Biochemist: The target is a ChrR-like cupin domain-containing protein from Tremellales.

Target sequence: MPKPELEFKHLTDFAWDRKEGFAQQILAYDEETGDTTKVVSRDPGHEQHGPPQVHTDFWEEVYILSGSIYDKGLKQWFRAGSYCCRPPGMIHGPYISCPNEGVKMFVNVRYVRKSDAPDNS

Starting nanobody, numbered sequentially: QVQLVESGGGVVQTGDSLMLSCTVSGHISSFNIMGWFRQTPRKQREFVAAIRRSDDYTIYGNSVKGRFTVSRDNAKNMVYLRMNSLKPEDTAVYFCAVEDIELRGGGGGDDYYYWGQGTQVTVSS

Predicted structure:
Amino acid sequence: MPKPELEFKHLTDFAWDRKEGFAQQILAYDEETGDTTKVVSRDPGHEQHGPPQVHTDFWEEVYILSGSIYDKGLKQWFRAGSYCCRPPGMIHGPYISCPNEGVKMFVNVRYVRKSDAPDNS
Amino acid sequence: QVQLVESGGGVVQTGDSLMLSCTVSGHISSFNIMGWFRQTPRKQREFVAAIRRSDDYTIYGNSVKGRFTVSRDNAKNMVYLRMNSLKPEDTAVYFCAVEDIELRGGGGGDDYYYWGQGTQVTVSS
């Protein structure tokens, strides 16, 4: 099933998927590809540990809706209004969420199809 | 539990080839991406290569593109890294990793959850 047709619907009407340190709300999902549009909310002060992150089989776009995150690799804070586009293989993070507000992000994930292989560009 | 065992590391000369192997055991049905990373004492861990089991999609880090090839043996749940035209800069501990399917979908979680112990590759000039 591709992403369904959906009129305007307030974020509070989407189900929460609670994890340790953050929660997410799936806004749209393609069951065949796994492509996802979601809002991710990281708890105030939540810190990711371990090595920098990488996504190897999907593109990720992020827009910060509220709060801020600290990128430990870049040694820099990014606040509401910030945007990033992560192609497959991009090293990023790890992150610390704002101690007071955490961070809320609009996230779009698009999985690479084999026809999109880098040699086709 | 998932276990990853790397093998094939060693000491080689500039220009040599080497093949690393990684065997994945345990809850194998819970992953789709198998990848290779490397680390030196002075640098952060670097992405090397990955392969997607469902369709053999491959991706490479810029520093190894054209020289390294990732492949897999689906029946044995193994992933391989063939390293050609090795340079002293390729000297590192090489780690195998697999994606935890619970974290698939990006945004909030980590991309790789299970890591091997690593195997040392040393390229002499």

Structural biologist: All structures and binding effects here are computed, and only experiments could confirm them.

Biochemist: What do R52K, I59L and G108Y do to the nanobody?

Structural biologist: The mutant ranks far worse, with no reliable pose. In CDR2, R52 originally pairs with target D57 and hydrogen-bonds to target V112's backbone, while I59 touches target P88. In CDR3, G108's backbone bonds to target R42. Lysine may not reproduce arginine's bonds, or tyrosine may crowd the loop.

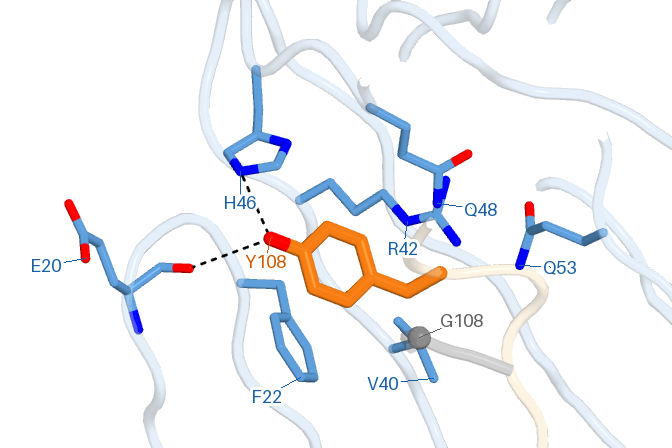
G108Y near target F22 and R42, with old side chains gray, new ones orange and target residues blue. Throughout, dashed lines are the polar contacts of just the one model drawn; the description keeps to bonds found in a majority of the models.

Biochemist: And D55Y, G108S and D110N?

Structural biologist: They rank worse, so the starting design remains the incumbent. D55 in CDR2 contacts target K114, and D110 in CDR3 grazes target Q48 and Q53. Without a dependable pose, the cause is unclear.

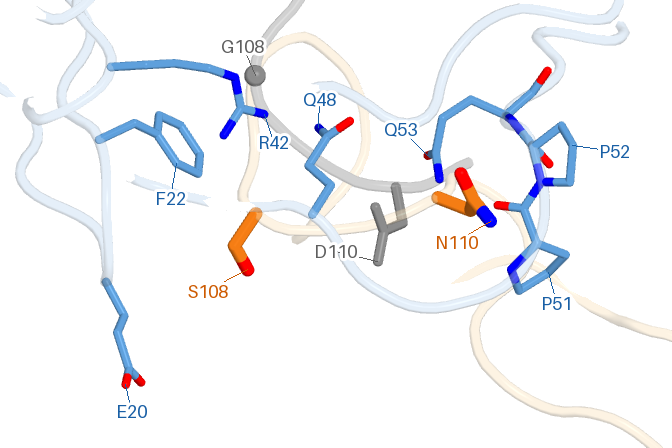
G108S and D110N overlaid near target R42, Q48 and Q53.

Biochemist: What about D111H and Y113V in CDR3?

Structural biologist: The calculation favors this mutant, which becomes the incumbent. D111 only brushes target Q53, whereas histidine packs against target H55 and F58, plausibly because a ring suits those aromatic neighbors. Binder position 113 has no lasting contact either way. Binder E102 also gains a salt bridge to target K19, though some CDR2 packing is lost.

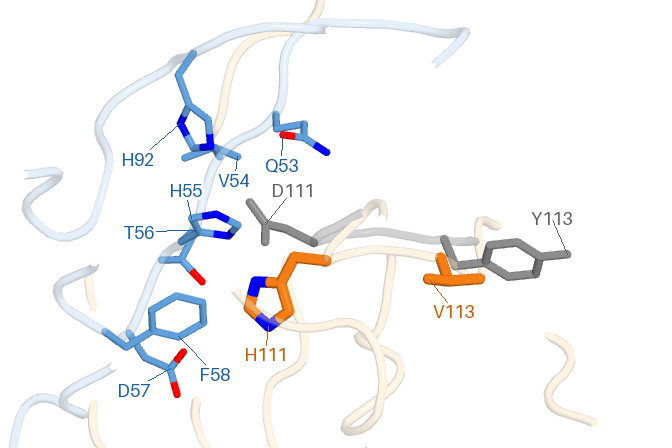
D111H and Y113V with target Q53, H55 and F58.

Biochemist: How do R52S, Y57K and G108Y fare?

Structural biologist: Predicted binding is much weaker, and the pose is uncertain. Serine cannot keep R52's salt bridge to target D57, and lysine replaces a CDR2 ring lying against target D57, V112 and A117. Either loss could matter, as could bulk at binder position 108.

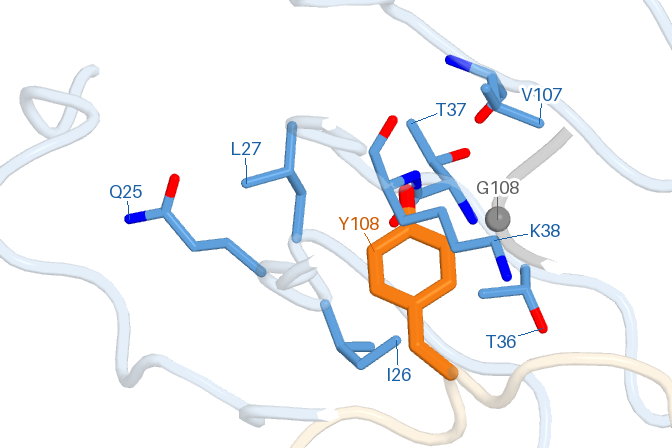
G108Y overlaid near target I26, T36 and K38.

Biochemist: Take I59V with H111F.

Structural biologist: That ranks worse. Valine still touches target T56, and phenylalanine still meets target H55 and F58, so the contacts don't explain the drop.

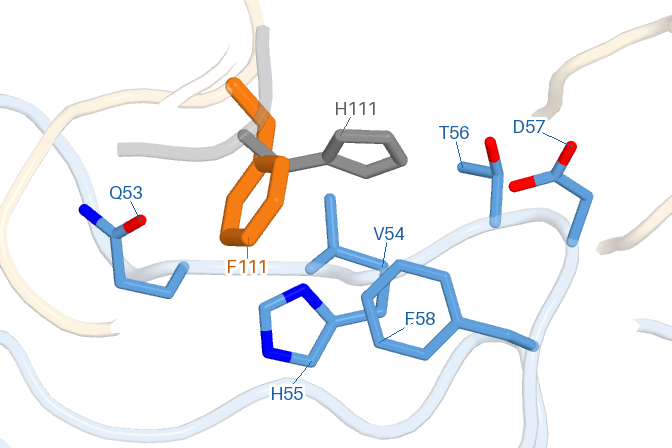
H111F beside target H55 and F58.

Biochemist: What happens with D55F and G108N?

Structural biologist: The pair is predicted to be advantageous and is carried forward. F55 extends the old contact with target K114 to V112 and R113, probably by lying along their nonpolar portions. Where glycine hardly reaches the target, N108 packs on F22 and hydrogen-bonds to Q24. Either could drive the gain, which comes despite losing binder E102's salt bridge and R52's backbone bond to target V112.

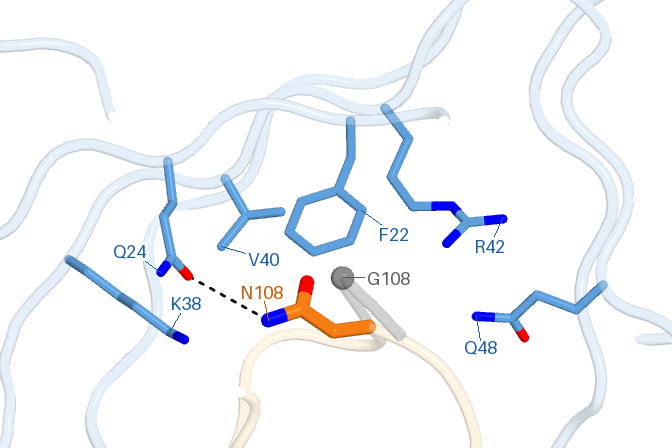
G108N beside target F22 and Q24.

Biochemist: And Y112F with V113D, both in CDR3?

Structural biologist: The calculation disfavors them. Phenylalanine keeps Y112's packing on target T56 but loses the hydrogen bond, suggesting that the hydroxyl matters. Binder position 113 still makes no stable contact.

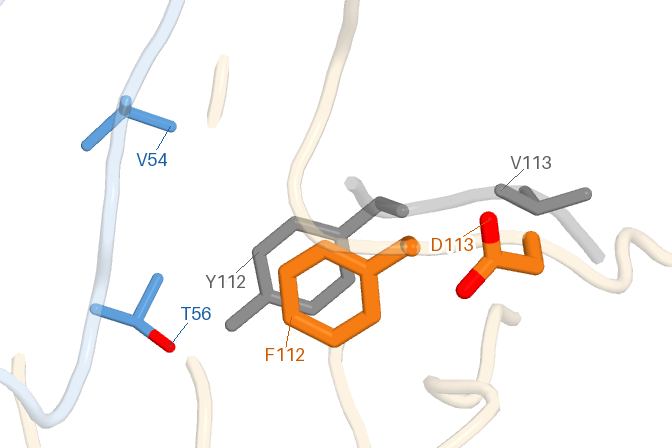
Y112F and V113D with target V54 and T56.

Biochemist: How about R52Y, G105L and G106L?

Structural biologist: This mutant ranks far worse, and its pose shifts. Y52 reaches target V112 and T56's backbone but gives up the salt bridge to D57. Neither CDR3 leucine holds a contact, and G106's backbone bond to target E60 disappears.

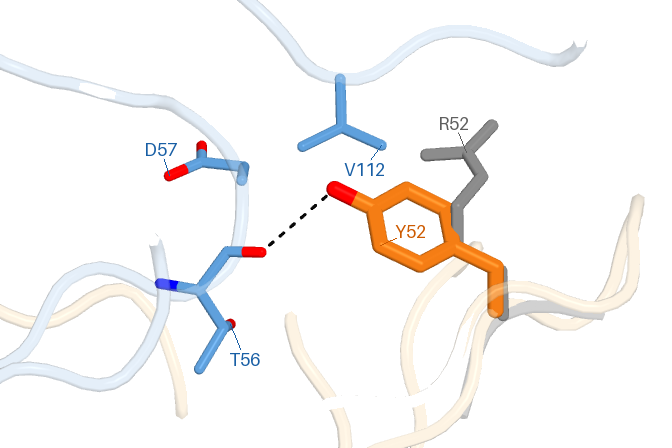
R52Y overlaid near target T56, D57 and V112.

Biochemist: What comes of Y57K and Y112P?

Structural biologist: They are predicted to be very damaging, and no trustworthy pose emerges. In the incumbent, both tyrosines hydrogen-bond to target T56, Y57 to its backbone, and both provide packing. Proline may also distort CDR3.

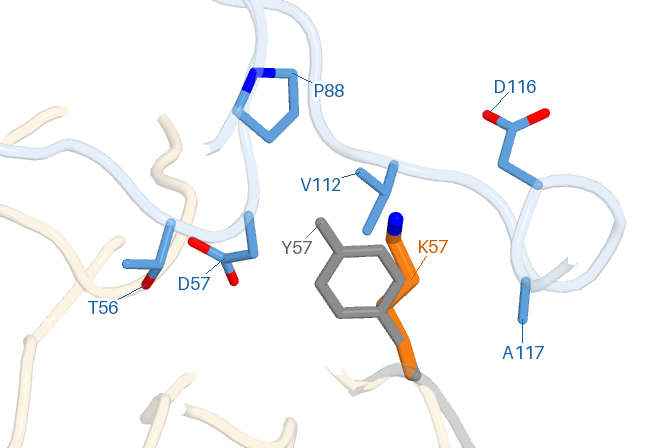
Y57K overlaid near target T56, D57 and V112.

Biochemist: And N108G with Y112K?

Structural biologist: Predicted binding is far weaker, with no settled pose. Glycine lacks the side chain that meets target F22 and Q24, and flexible lysine is probably a poor substitute for a ring against target T56.

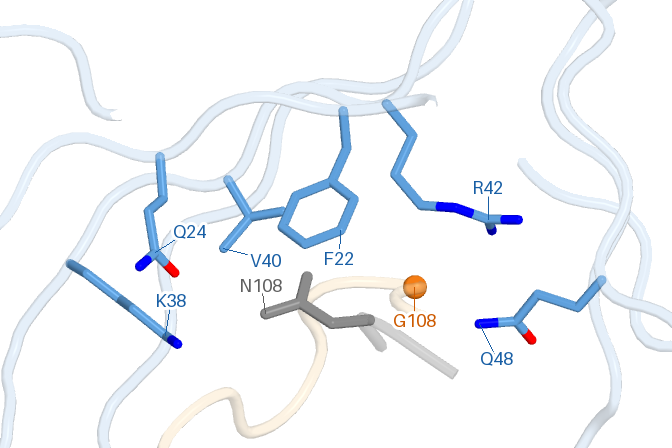
N108G near target F22 and Q24.

Biochemist: What about T58V and G109L?

Structural biologist: The mutant ranks far worse and cannot be placed reliably. T58 in CDR2 has no persistent contact, and G109 in CDR3 only skims target Q48, Q53 and H55. Contacts explain little here, though the loop may need glycine's flexibility.

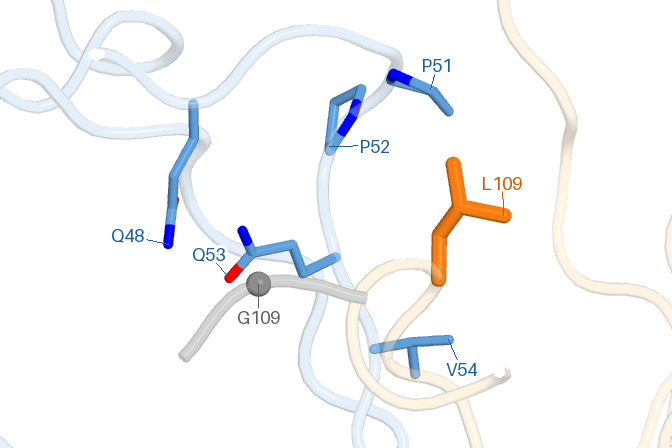
G109L overlaid near target Q48 and Q53.

Biochemist: How do G106K, G107S and V113D fare?

Structural biologist: They rank better and give a new incumbent, with a shifted pose. The glycine backbones formerly bond to target E60, and G107 also to R42 and Q48. Now K106 packs on target Y29, its backbone bonding to Q24, while S107's backbone bonds to target K38. Binder E99 gains contacts with target Y111. D113 has no steady partner, so the gain plausibly comes from reseating CDR3.

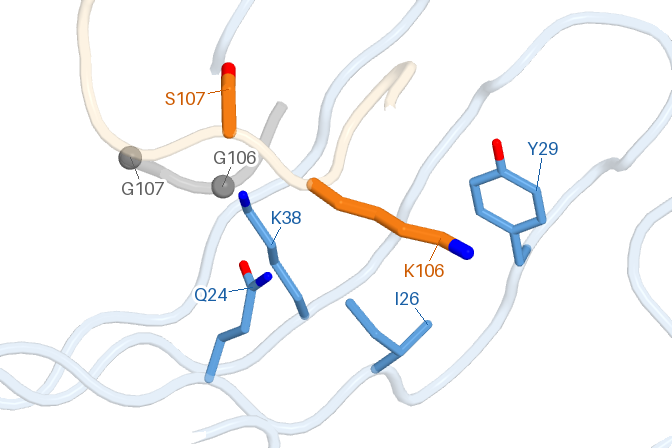
G106K and G107S overlaid near target Q24, Y29 and K38.

Biochemist: Take Y57I, E102R and G109T.

Structural biologist: These are strongly disfavored, leaving the pose unresolved. Isoleucine cannot make Y57's side-chain bond to target T56's backbone. E102 in CDR3 and G109 make only glancing contacts, but charge reversal or a stiffer loop might contribute.

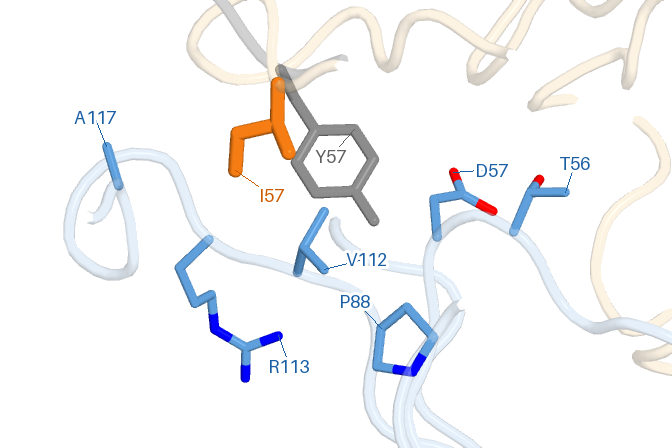
Y57I overlaid near target T56, D57 and V112.

Biochemist: And R52L with Y57K?

Structural biologist: Predicted binding is much weaker, with no credible pose. The salt-bridging arginine and the ring against target D57 and V112 both go. The lysine apparently cannot compensate, despite being positive.

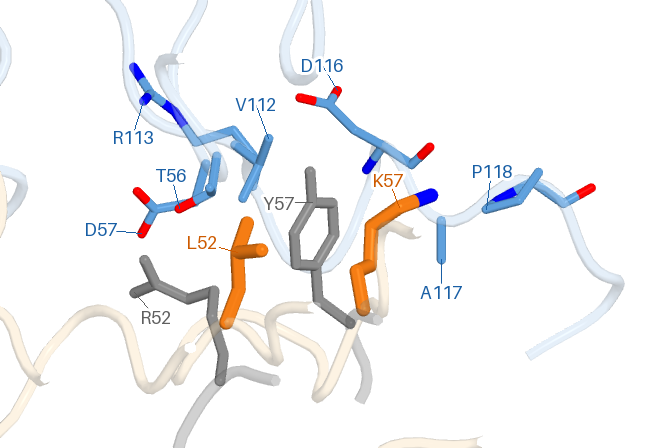
R52L and Y57K overlaid near target D57 and V112.

Biochemist: What do G105R and N108S do?

Structural biologist: They rank far worse, even though R105 forms a salt bridge with target E31 and packs on Y29. G105's backbone bonds to target K38 and Y111 vanish, as do neighboring R104's to target Y29 and E31. S108 still touches target F22 but loses asparagine's bond, which in the incumbent goes to R42. The new ion pair seems not to repay these losses.

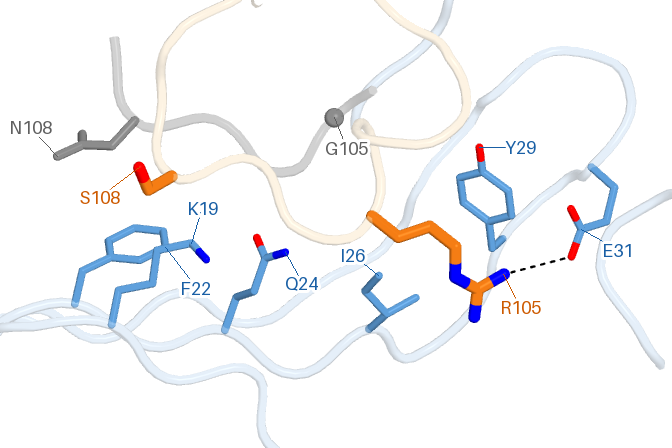
G105R and N108S overlaid near target F22, Y29 and E31.

Biochemist: How about I33K and E99W?

Structural biologist: The calculation strongly disfavors them and finds no firm pose. I33 in CDR1 rests against target D57, and E99 in CDR3 sits near that like charge. Adding a positive charge and removing a negative one looks attractive, but E99 also bonds to target Y111, and the larger replacements may not fit.

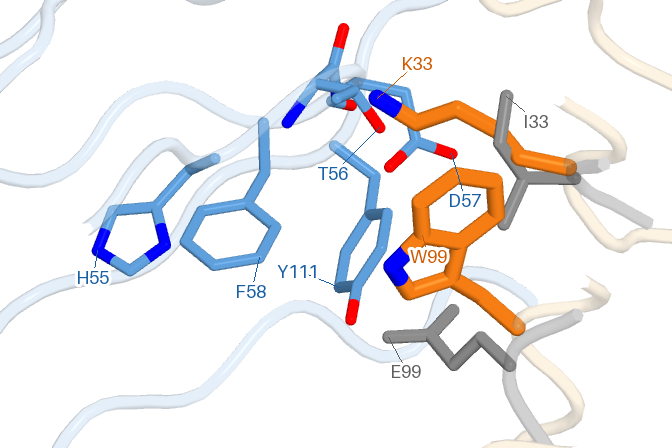
I33K and E99W overlaid near target D57 and Y111.

Biochemist: And F55D with N108G?

Structural biologist: This double reversion ranks worse. D55 touches only target K114, losing V112 and R113, while G108 scarcely reaches target F22 and no longer bonds to R42. The drop is milder than when N108G accompanies Y112K, hinting that binder Y112 matters, although the backgrounds differ.

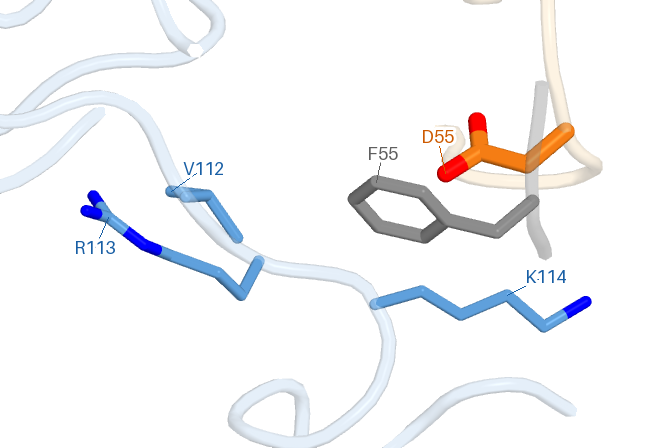
F55D beside target V112, R113 and K114.

Biochemist: Which design comes out best overall?

Structural biologist: The incumbent, carrying D55F, G106K, G107S, G108N, D111H and Y113D. It ranks far better than the start and has a confidently predicted interface.

Its sequence: QVQLVESGGGVVQTGDSLMLSCTVSGHISSFNIMGWFRQTPRKQREFVAAIRRSFDYTIYGNSVKGRFTVSRDNAKNMVYLRMNSLKPEDTAVYFCAVEDIELRGKSNGDHYDYWGQGTQVTVSS

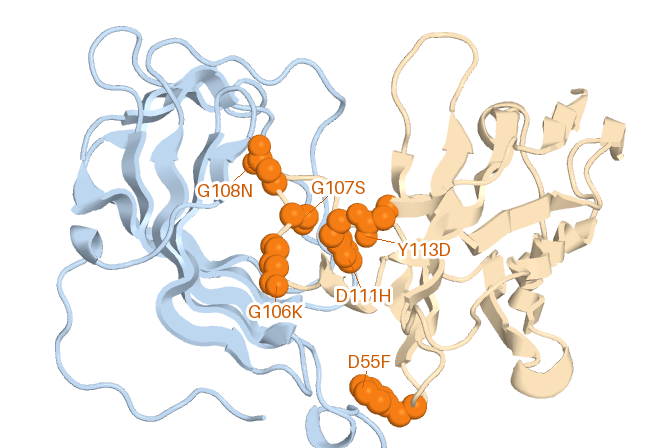
The final complex, with the target pale blue, the binder pale orange and changed side chains as orange spheres.

Biochemist: What does this target want from a binder?

Structural biologist: The predictions favor surrounding the target's T56–D57 loop. Binder R52 supplies the salt bridge and I33 packing, while Y57, H111 and Y112 offer rings that also hydrogen-bond. Nearby, phenylalanine at binder position 55 covers target V112 through K114.

In CDR3, they favor R104 bonding to the backbone of target E31 through T33, with E99 against target Y111. Glycine at 105 and serine at 107 present their backbones to target K38, lysine at 106 lies on target Y29, and asparagine at 108 meets target F22 and R42.

Mutants replacing R52, Y57 or Y112, enlarging G105 or G109, or putting tyrosine at 108 are all disfavored, as is adding positive charge at the expense of existing bonds. Since the substitutions always come in groups, each single preference remains an inference.